Biochemist: The target is an ABC transporter from Vibrio, possibly just one domain of it.

Target sequence: MDKQVAMCVLRERKQKAFDEVCHTFRATENMTNIANQAGMSPTMLRNKLNPEQPHVLSPVELLLITKASGNHTLINSLLLDL

Starting binder: MNFRELIEKYGEPLVVALIIVIANGFFTNDYDEAEKAADKVAEEHIKKEPGSKEKILEAKEVAKEILRQLES

Predicted structure:
Amino acid sequence: MDKQVAMCVLRERKQKAFDEVCHTFRATENMTNIANQAGMSPTMLRNKLNPEQPHVLSPVELLLITKASGNHTLINSLLLDL
Amino acid sequence: MNFRELIEKYGEPLVVALIIVIANGFFTNDYDEAEKAADKVAEEHIKKEPGSKEKILEAKEVAKEILRQLES
Repeated sequence: MDKQVAMCVLRERKQKAFDEVCHTFRATENMTNIANQAGMSPTMLRNKLNPEQPHVLSPVELLLITKASGNHTLINSLLLDL
Repeated sequence: MNFRELIEKYGEPLVVALIIVIANGFFTNDYDEAEKAADKVAEEHIKKEPGSKEKILEAKEVAKEILRQLES
């Protein structure tokens, strides 16, 4: 198996895990409240948390919505169980 | 170790800076630059708090381990 193909598959699994947490965050948190506190529109936040859209969170936006929600699951999905 | 535990152990300013580095590496898929950025974050924080050098270097190595595991 090509080493590059194996790395692509592993990277996709990590991205899928982050995407799944984004979907849960979107479904369970108040998008209007969090977006207002993070300085973006609720529509923009929903789009950035939707992996099928071309919009993506920046690292700063990730921290802002974490602070606004108190929900650490997005950041924790990037941190490993050490 | 989760986000809250990292903040309690290493302090919020350092952890926030390192999380930005980690997230940027993940979103851009550029882990070599992310590790260089972690080195720079540590160097800047040591200049501000030389007495905390050992703790800052430890946090940097934790961030690099996270980056390497995200890359693999």

All structures and binding effects here are computed predictions, not laboratory measurements.

What's N to S at binder position 2 likely to do to binding? This loop residue only grazes target N76 and L79.

Structural biologist: Likely diminish it greatly. Serine grazes the same residues, so the contacts don't explain the loss.

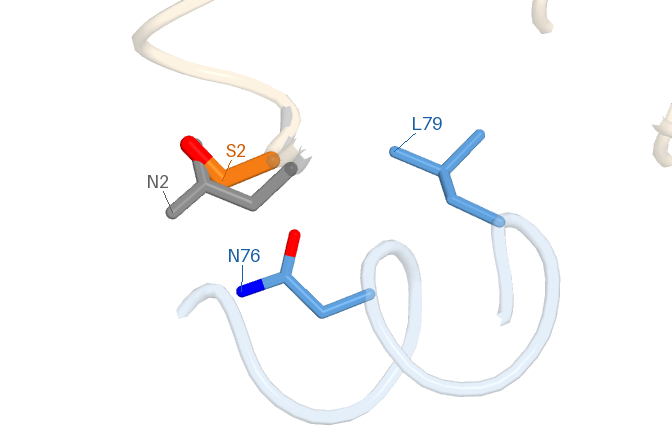
N to S at position 2 beside target N76 and L79, with the old side chain gray, the new orange and target residues blue. Each close-up shows one of several predicted models, with close polar atoms joined by dashes; the text goes by what most predictions agree on, which may be fewer bonds.

Biochemist: Take M to L at position 1, I to F at 19 and I to Y at 66. M1 brushes target L79, L80 and L82; I19 meets target L63, I75 and L79; I66 meets target L79 and L82. Will this mutant engage more strongly?

Structural biologist: No, far less strongly in the prediction. The pose shifts, bringing all three near target P59, and binder L6 and I20 lose their packing. The larger rings may not fit, but no single replacement can be blamed.

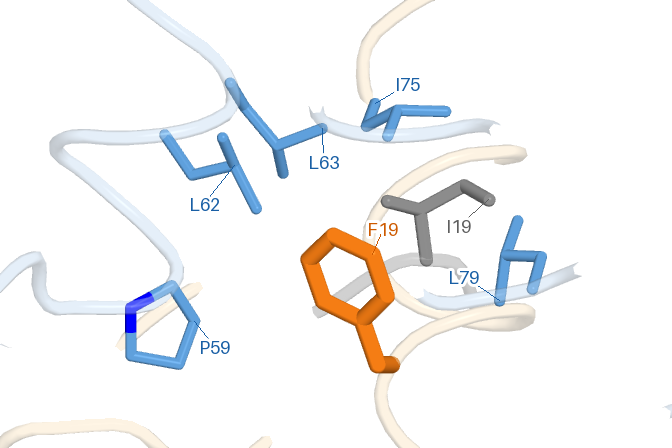
I to F at position 19, with target P59, L62, L63, I75 and L79.

Biochemist: Binder L70 rests against target L78. Does L to E at position 70 favour or disfavour binding?

Structural biologist: It heavily disfavours predicted binding, and the mutant has no reliable placement. Putting a charge against leucine is probably costly.

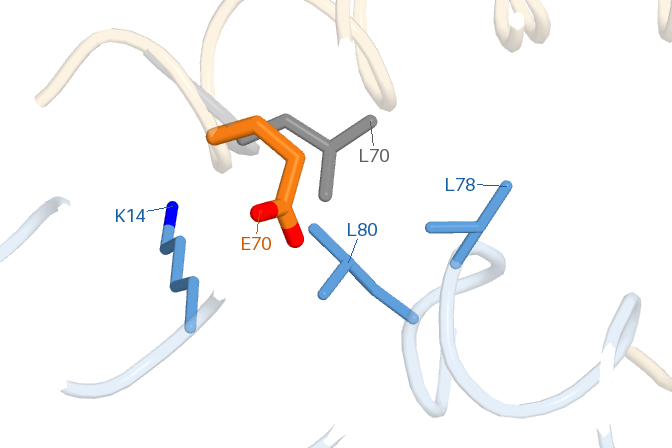
L to E at position 70, overlaid on the earlier pose, with target K14, L78 and L80.

Biochemist: Suppose someone swapped in F to E at position 3, F to Q at 26 and Q to I at 69. F3 contacts target H72, I75 and N76; F26 contacts target Q15, F18 and L78; Q69 contacts target K14 and L80. An upgrade?

Structural biologist: No, a large predicted downgrade, with no dependable pose. Trading two rings for polar groups plausibly strips away hydrophobic packing, though the three effects can't be separated.

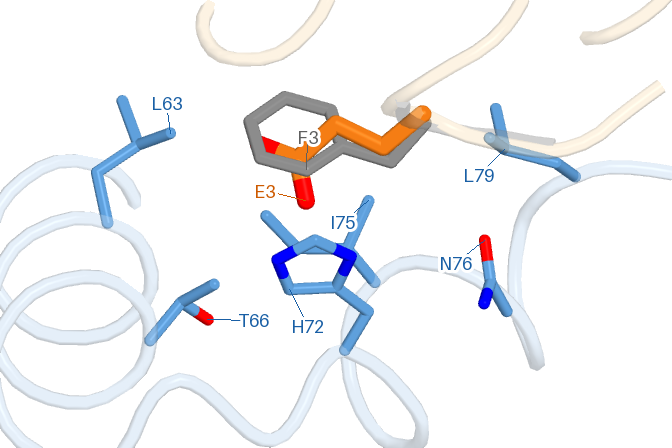
F to E at position 3, overlaid on the earlier pose, with target L63, T66, H72, I75, N76 and L79.

Biochemist: What's F to L at position 26 likely to do alone, given that ring's contact with target Q15, F18 and L78?

Structural biologist: Likely diminish binding sharply; the binder's position becomes uncertain. Leucine is still hydrophobic, so the ring's size and flat face seem to matter.

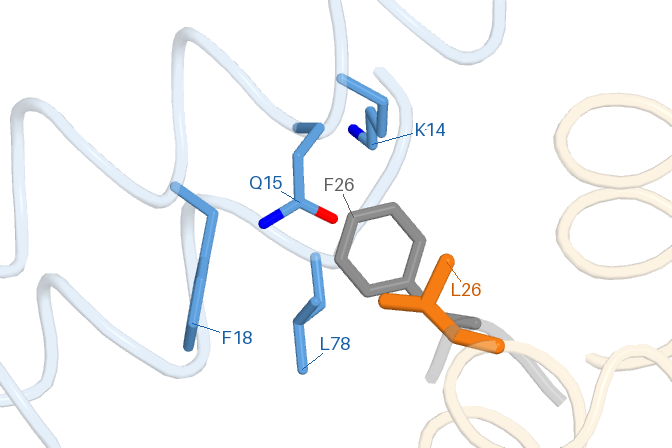
F to L at position 26, with target K14, Q15, F18 and L78.

Biochemist: Will F to A at position 3, R to K at 4 and L to R at 70 strengthen engagement? F3 lies against target H72 and I75, R4 skims target H72, and L70 meets target L78.

Structural biologist: No, it is predicted to be much weaker, without a trustworthy pose. Shrinking position 3 and charging position 70 could each spoil nonpolar packing, but neither is isolated here.

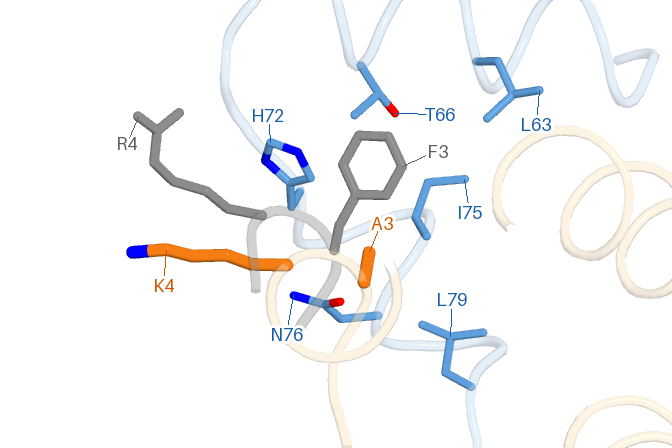
F to A at position 3 and R to K at 4, with target L63, T66, H72, I75, N76 and L79.

Biochemist: Comment on I to L at position 20, in the second helix, where isoleucine touches target P59 and L63.

Structural biologist: It favours binding in the model, and this mutant becomes the reference. Leucine keeps those contacts and adds target V60, while binder L70 gains target L80. Branching farther from the backbone probably suits this nonpolar patch.

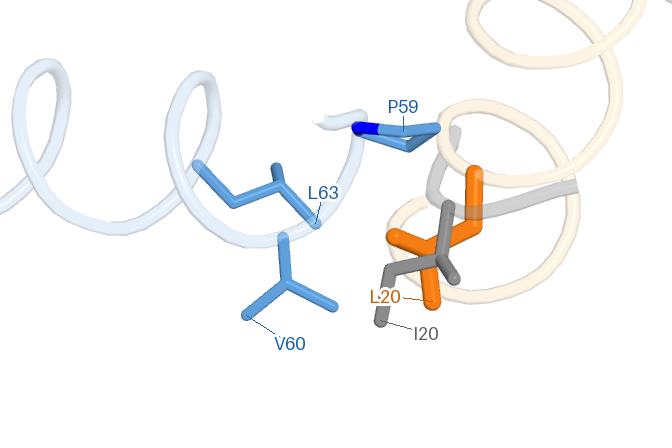
I to L at position 20, with target P59, V60 and L63.

Biochemist: Would F to L at position 3 be an upgrade? The phenylalanine sits against target H72 and I75, with a backbone hydrogen bond to target N76.

Structural biologist: No, a predicted downgrade. Leucine preserves those contacts, but binder L70 loses target K14 and L80, even as binder F26 gains target R11 and binder F27 gains target L62. The cost may come from altered seating of the whole binder.

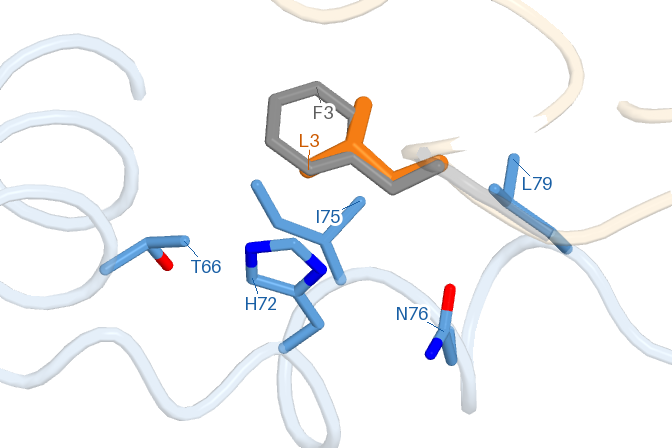
F to L at position 3, with target T66, H72, I75, N76 and L79.

Biochemist: What are N to Q at position 2, L to R at 20 and S to N at 72 likely to do? N2 grazes target N76 and L79, L20 covers target P59, V60 and L63, and S72 has a backbone hydrogen bond to target K14.

Structural biologist: Likely nothing, so the reference stays. Q2 settles against target N76, R20 keeps target V60 and L63 but loses P59, and N72 only brushes target L10 and K14. Arginine's long aliphatic stem may substitute for leucine, or gains and losses may cancel.

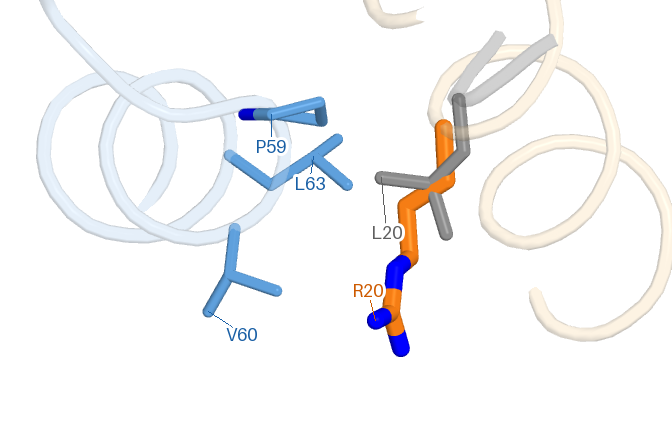
L to R at position 20, with target P59, V60 and L63.

Biochemist: Binder Q69 touches target L82 and has a backbone hydrogen bond to target K14. Will Q to R at position 69 give stronger engagement?

Structural biologist: Yes, stronger by prediction, and it joins the reference. Arginine retains both and adds target L80, probably because its longer chain offers more packing surface.

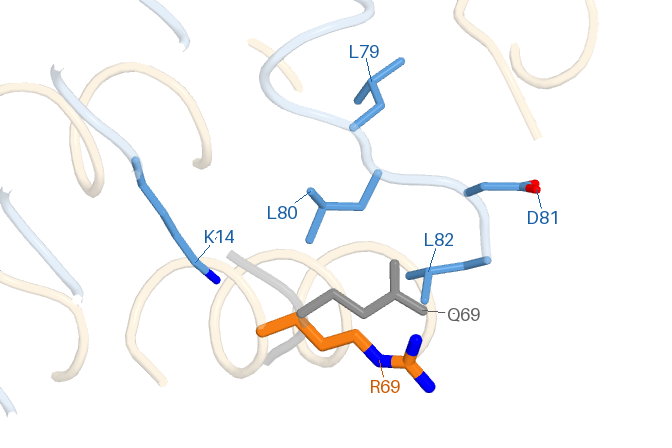
Q to R at position 69, with target K14, L79, L80, D81 and L82.

Biochemist: Comment on I to F at position 66, where isoleucine meets target L79 and L82.

Structural biologist: It strongly disfavours modelled binding. The ring touches the same leucines, but binder L6 loses target L79 and binder L70 loses target L80. Its bulk may push neighbours away, which would also fit the earlier tyrosine mutant.

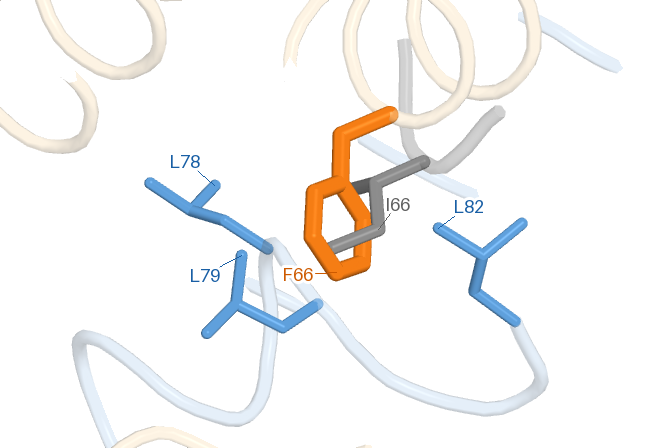
I to F at position 66, with target L78, L79 and L82.

Biochemist: Suppose someone swapped in R to Q at position 4, which has no lasting target contact in the reference. An upgrade?

Structural biologist: No, more of a wash in the prediction, and it isn't kept. Glutamine merely skims target H72, so this position seems peripheral.

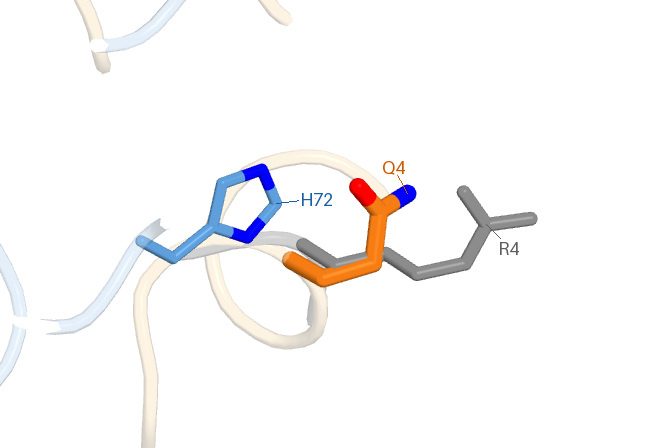
R to Q at position 4, with target H72.

Biochemist: What's R in place of F at position 27 likely to do? The ring nestles among target F18, L57, S58 and P59.

Structural biologist: Likely diminish binding a great deal. Arginine leaves that group for target V56, and binder S72 loses its hydrogen bond to target K14. A flexible, charged chain seems a poor filler for this largely hydrophobic site.

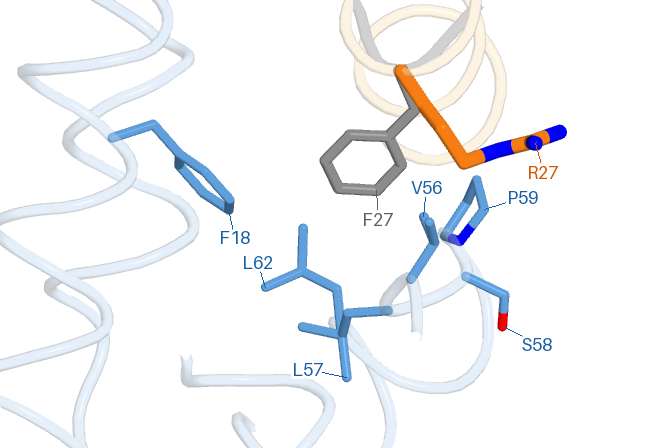
F to R at position 27, with target F18, V56, L57, S58, P59 and L62.

Biochemist: Binder F26 now spans target K14, Q15, F18 and L78. Will F to V at position 26 make engagement stronger?

Structural biologist: No, far weaker in the model, with no convincing placement. Like leucine, valine presumably cannot cover the surface that the ring does.

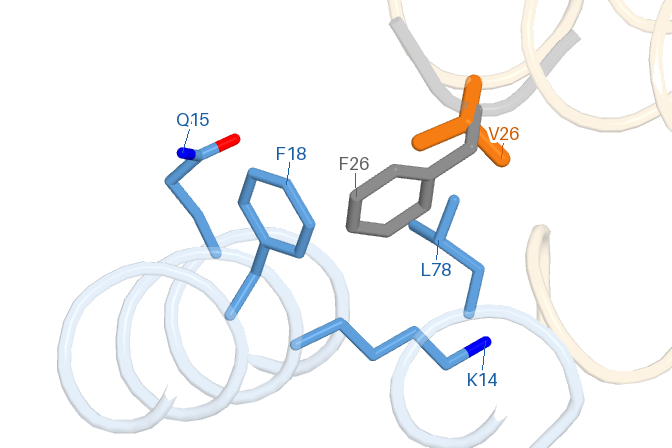
F to V at position 26, with target K14, Q15, F18 and L78.

Biochemist: Comment on N to D at position 24, where asparagine leans on target P59.

Structural biologist: It is predicted neither to help nor to hurt, so asparagine stays. Aspartate touches the proline only lightly, suggesting that this contact contributes little.

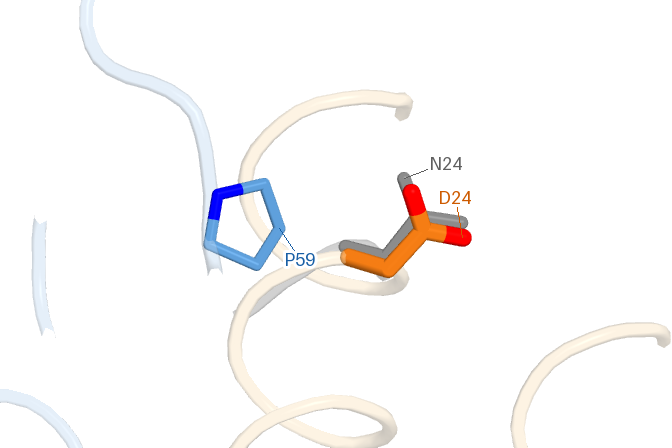
N to D at position 24, with target P59.

Biochemist: Would M to I at position 1 be an upgrade? In the reference, M1 has a backbone hydrogen bond to target D81.

Structural biologist: No, a computed downgrade. Isoleucine lies against target L82 and the hydrogen bond disappears. Branching close to the backbone may reposition the chain's end.

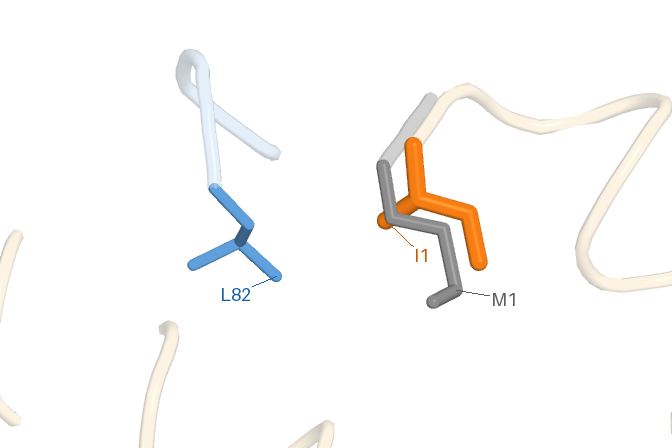
M to I at position 1, with target L82.

Biochemist: What are V to E at position 16, K to R at 60 and I to V at 66 likely to do? V16 grazes target L63, K60 has no persistent target contact, and I66 meets target L79 and L82.

Structural biologist: Likely enhance binding, and all three enter the reference. E16 lies along target L63 and K67, forming a salt bridge with the lysine. V66 keeps both leucines, and R60 still makes no regular contact. The charge pair is a plausible cause, but no mutant isolates it.

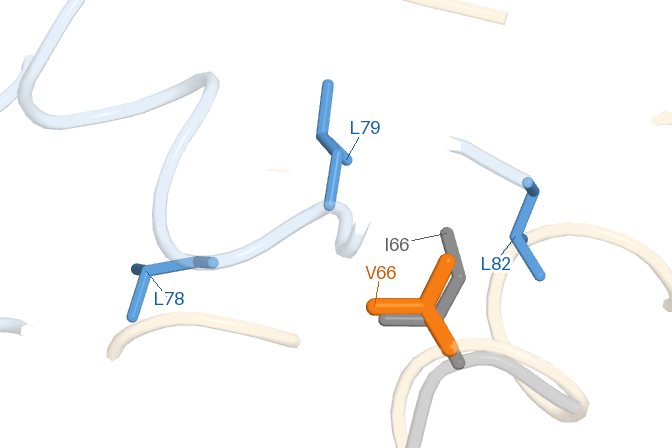
I to V at position 66, with target L78, L79 and L82.

Biochemist: Will F to L at position 3 strengthen engagement in this background? F3 now touches target T66, H72 and I75, with its backbone hydrogen bond to target N76.

Structural biologist: No, predicted binding is about the same, and phenylalanine stays. Leucine loses only target T66. Since it hurt earlier, its effect seems to depend on the rest of the binder.

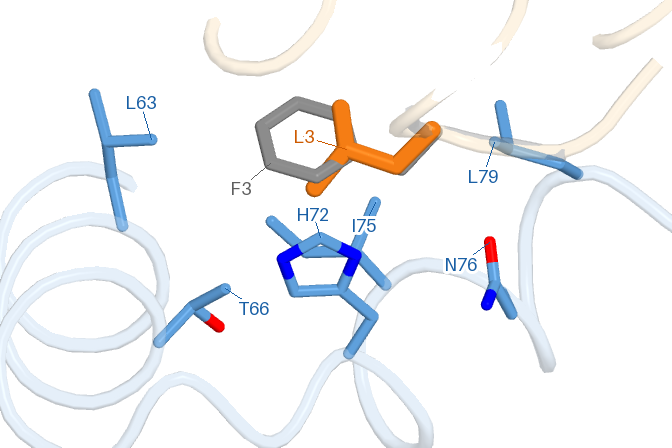
F to L at position 3, with target L63, T66, H72, I75, N76 and L79.

Biochemist: Which design comes out best?

Structural biologist: The one carrying V to E at position 16, I to L at 20, K to R at 60, I to V at 66 and Q to R at 69. It is predicted to bind far better than the start, with a confidently modelled interface.

Final binder: MNFRELIEKYGEPLVEALILVIANGFFTNDYDEAEKAADKVAEEHIKKEPGSKEKILEAREVAKEVLRRLES

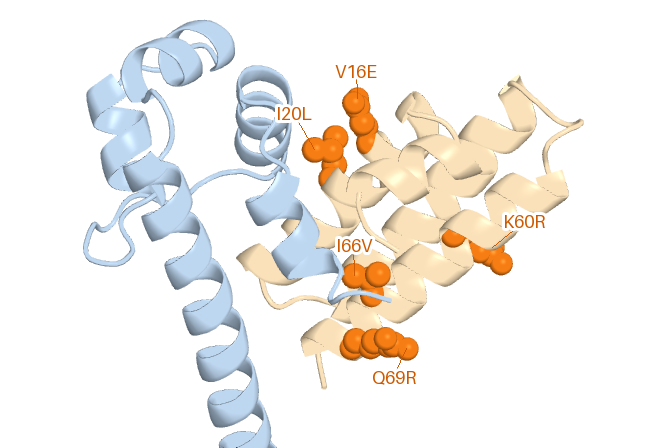
The final complex, with the target pale blue, the binder pale orange and the side chains that differ from the start as orange spheres.

Biochemist: So what does this target want from a binder?

Structural biologist: The predictions favour a hydrophobic core with polar contacts at its edges. Binder F26 and F27 supply rings against target F18, and L20 covers target P59, V60 and L63. Binder L6, I19, a compact aliphatic residue at 66 and L70 meet the target's leucines between L78 and L82. Position 3 suits a sizeable hydrophobic residue against target H72 and I75.

At the edges, they favour arginine at 69 and keeping N2 and M1. Binder E12 and E16 pair with target K67, though their individual worth is untested. Positions 4 and 24 tolerate the replacements tried. The predictions argue against smaller side chains at 26, arginine at 27, charge at 70 and aromatic bulk at 66.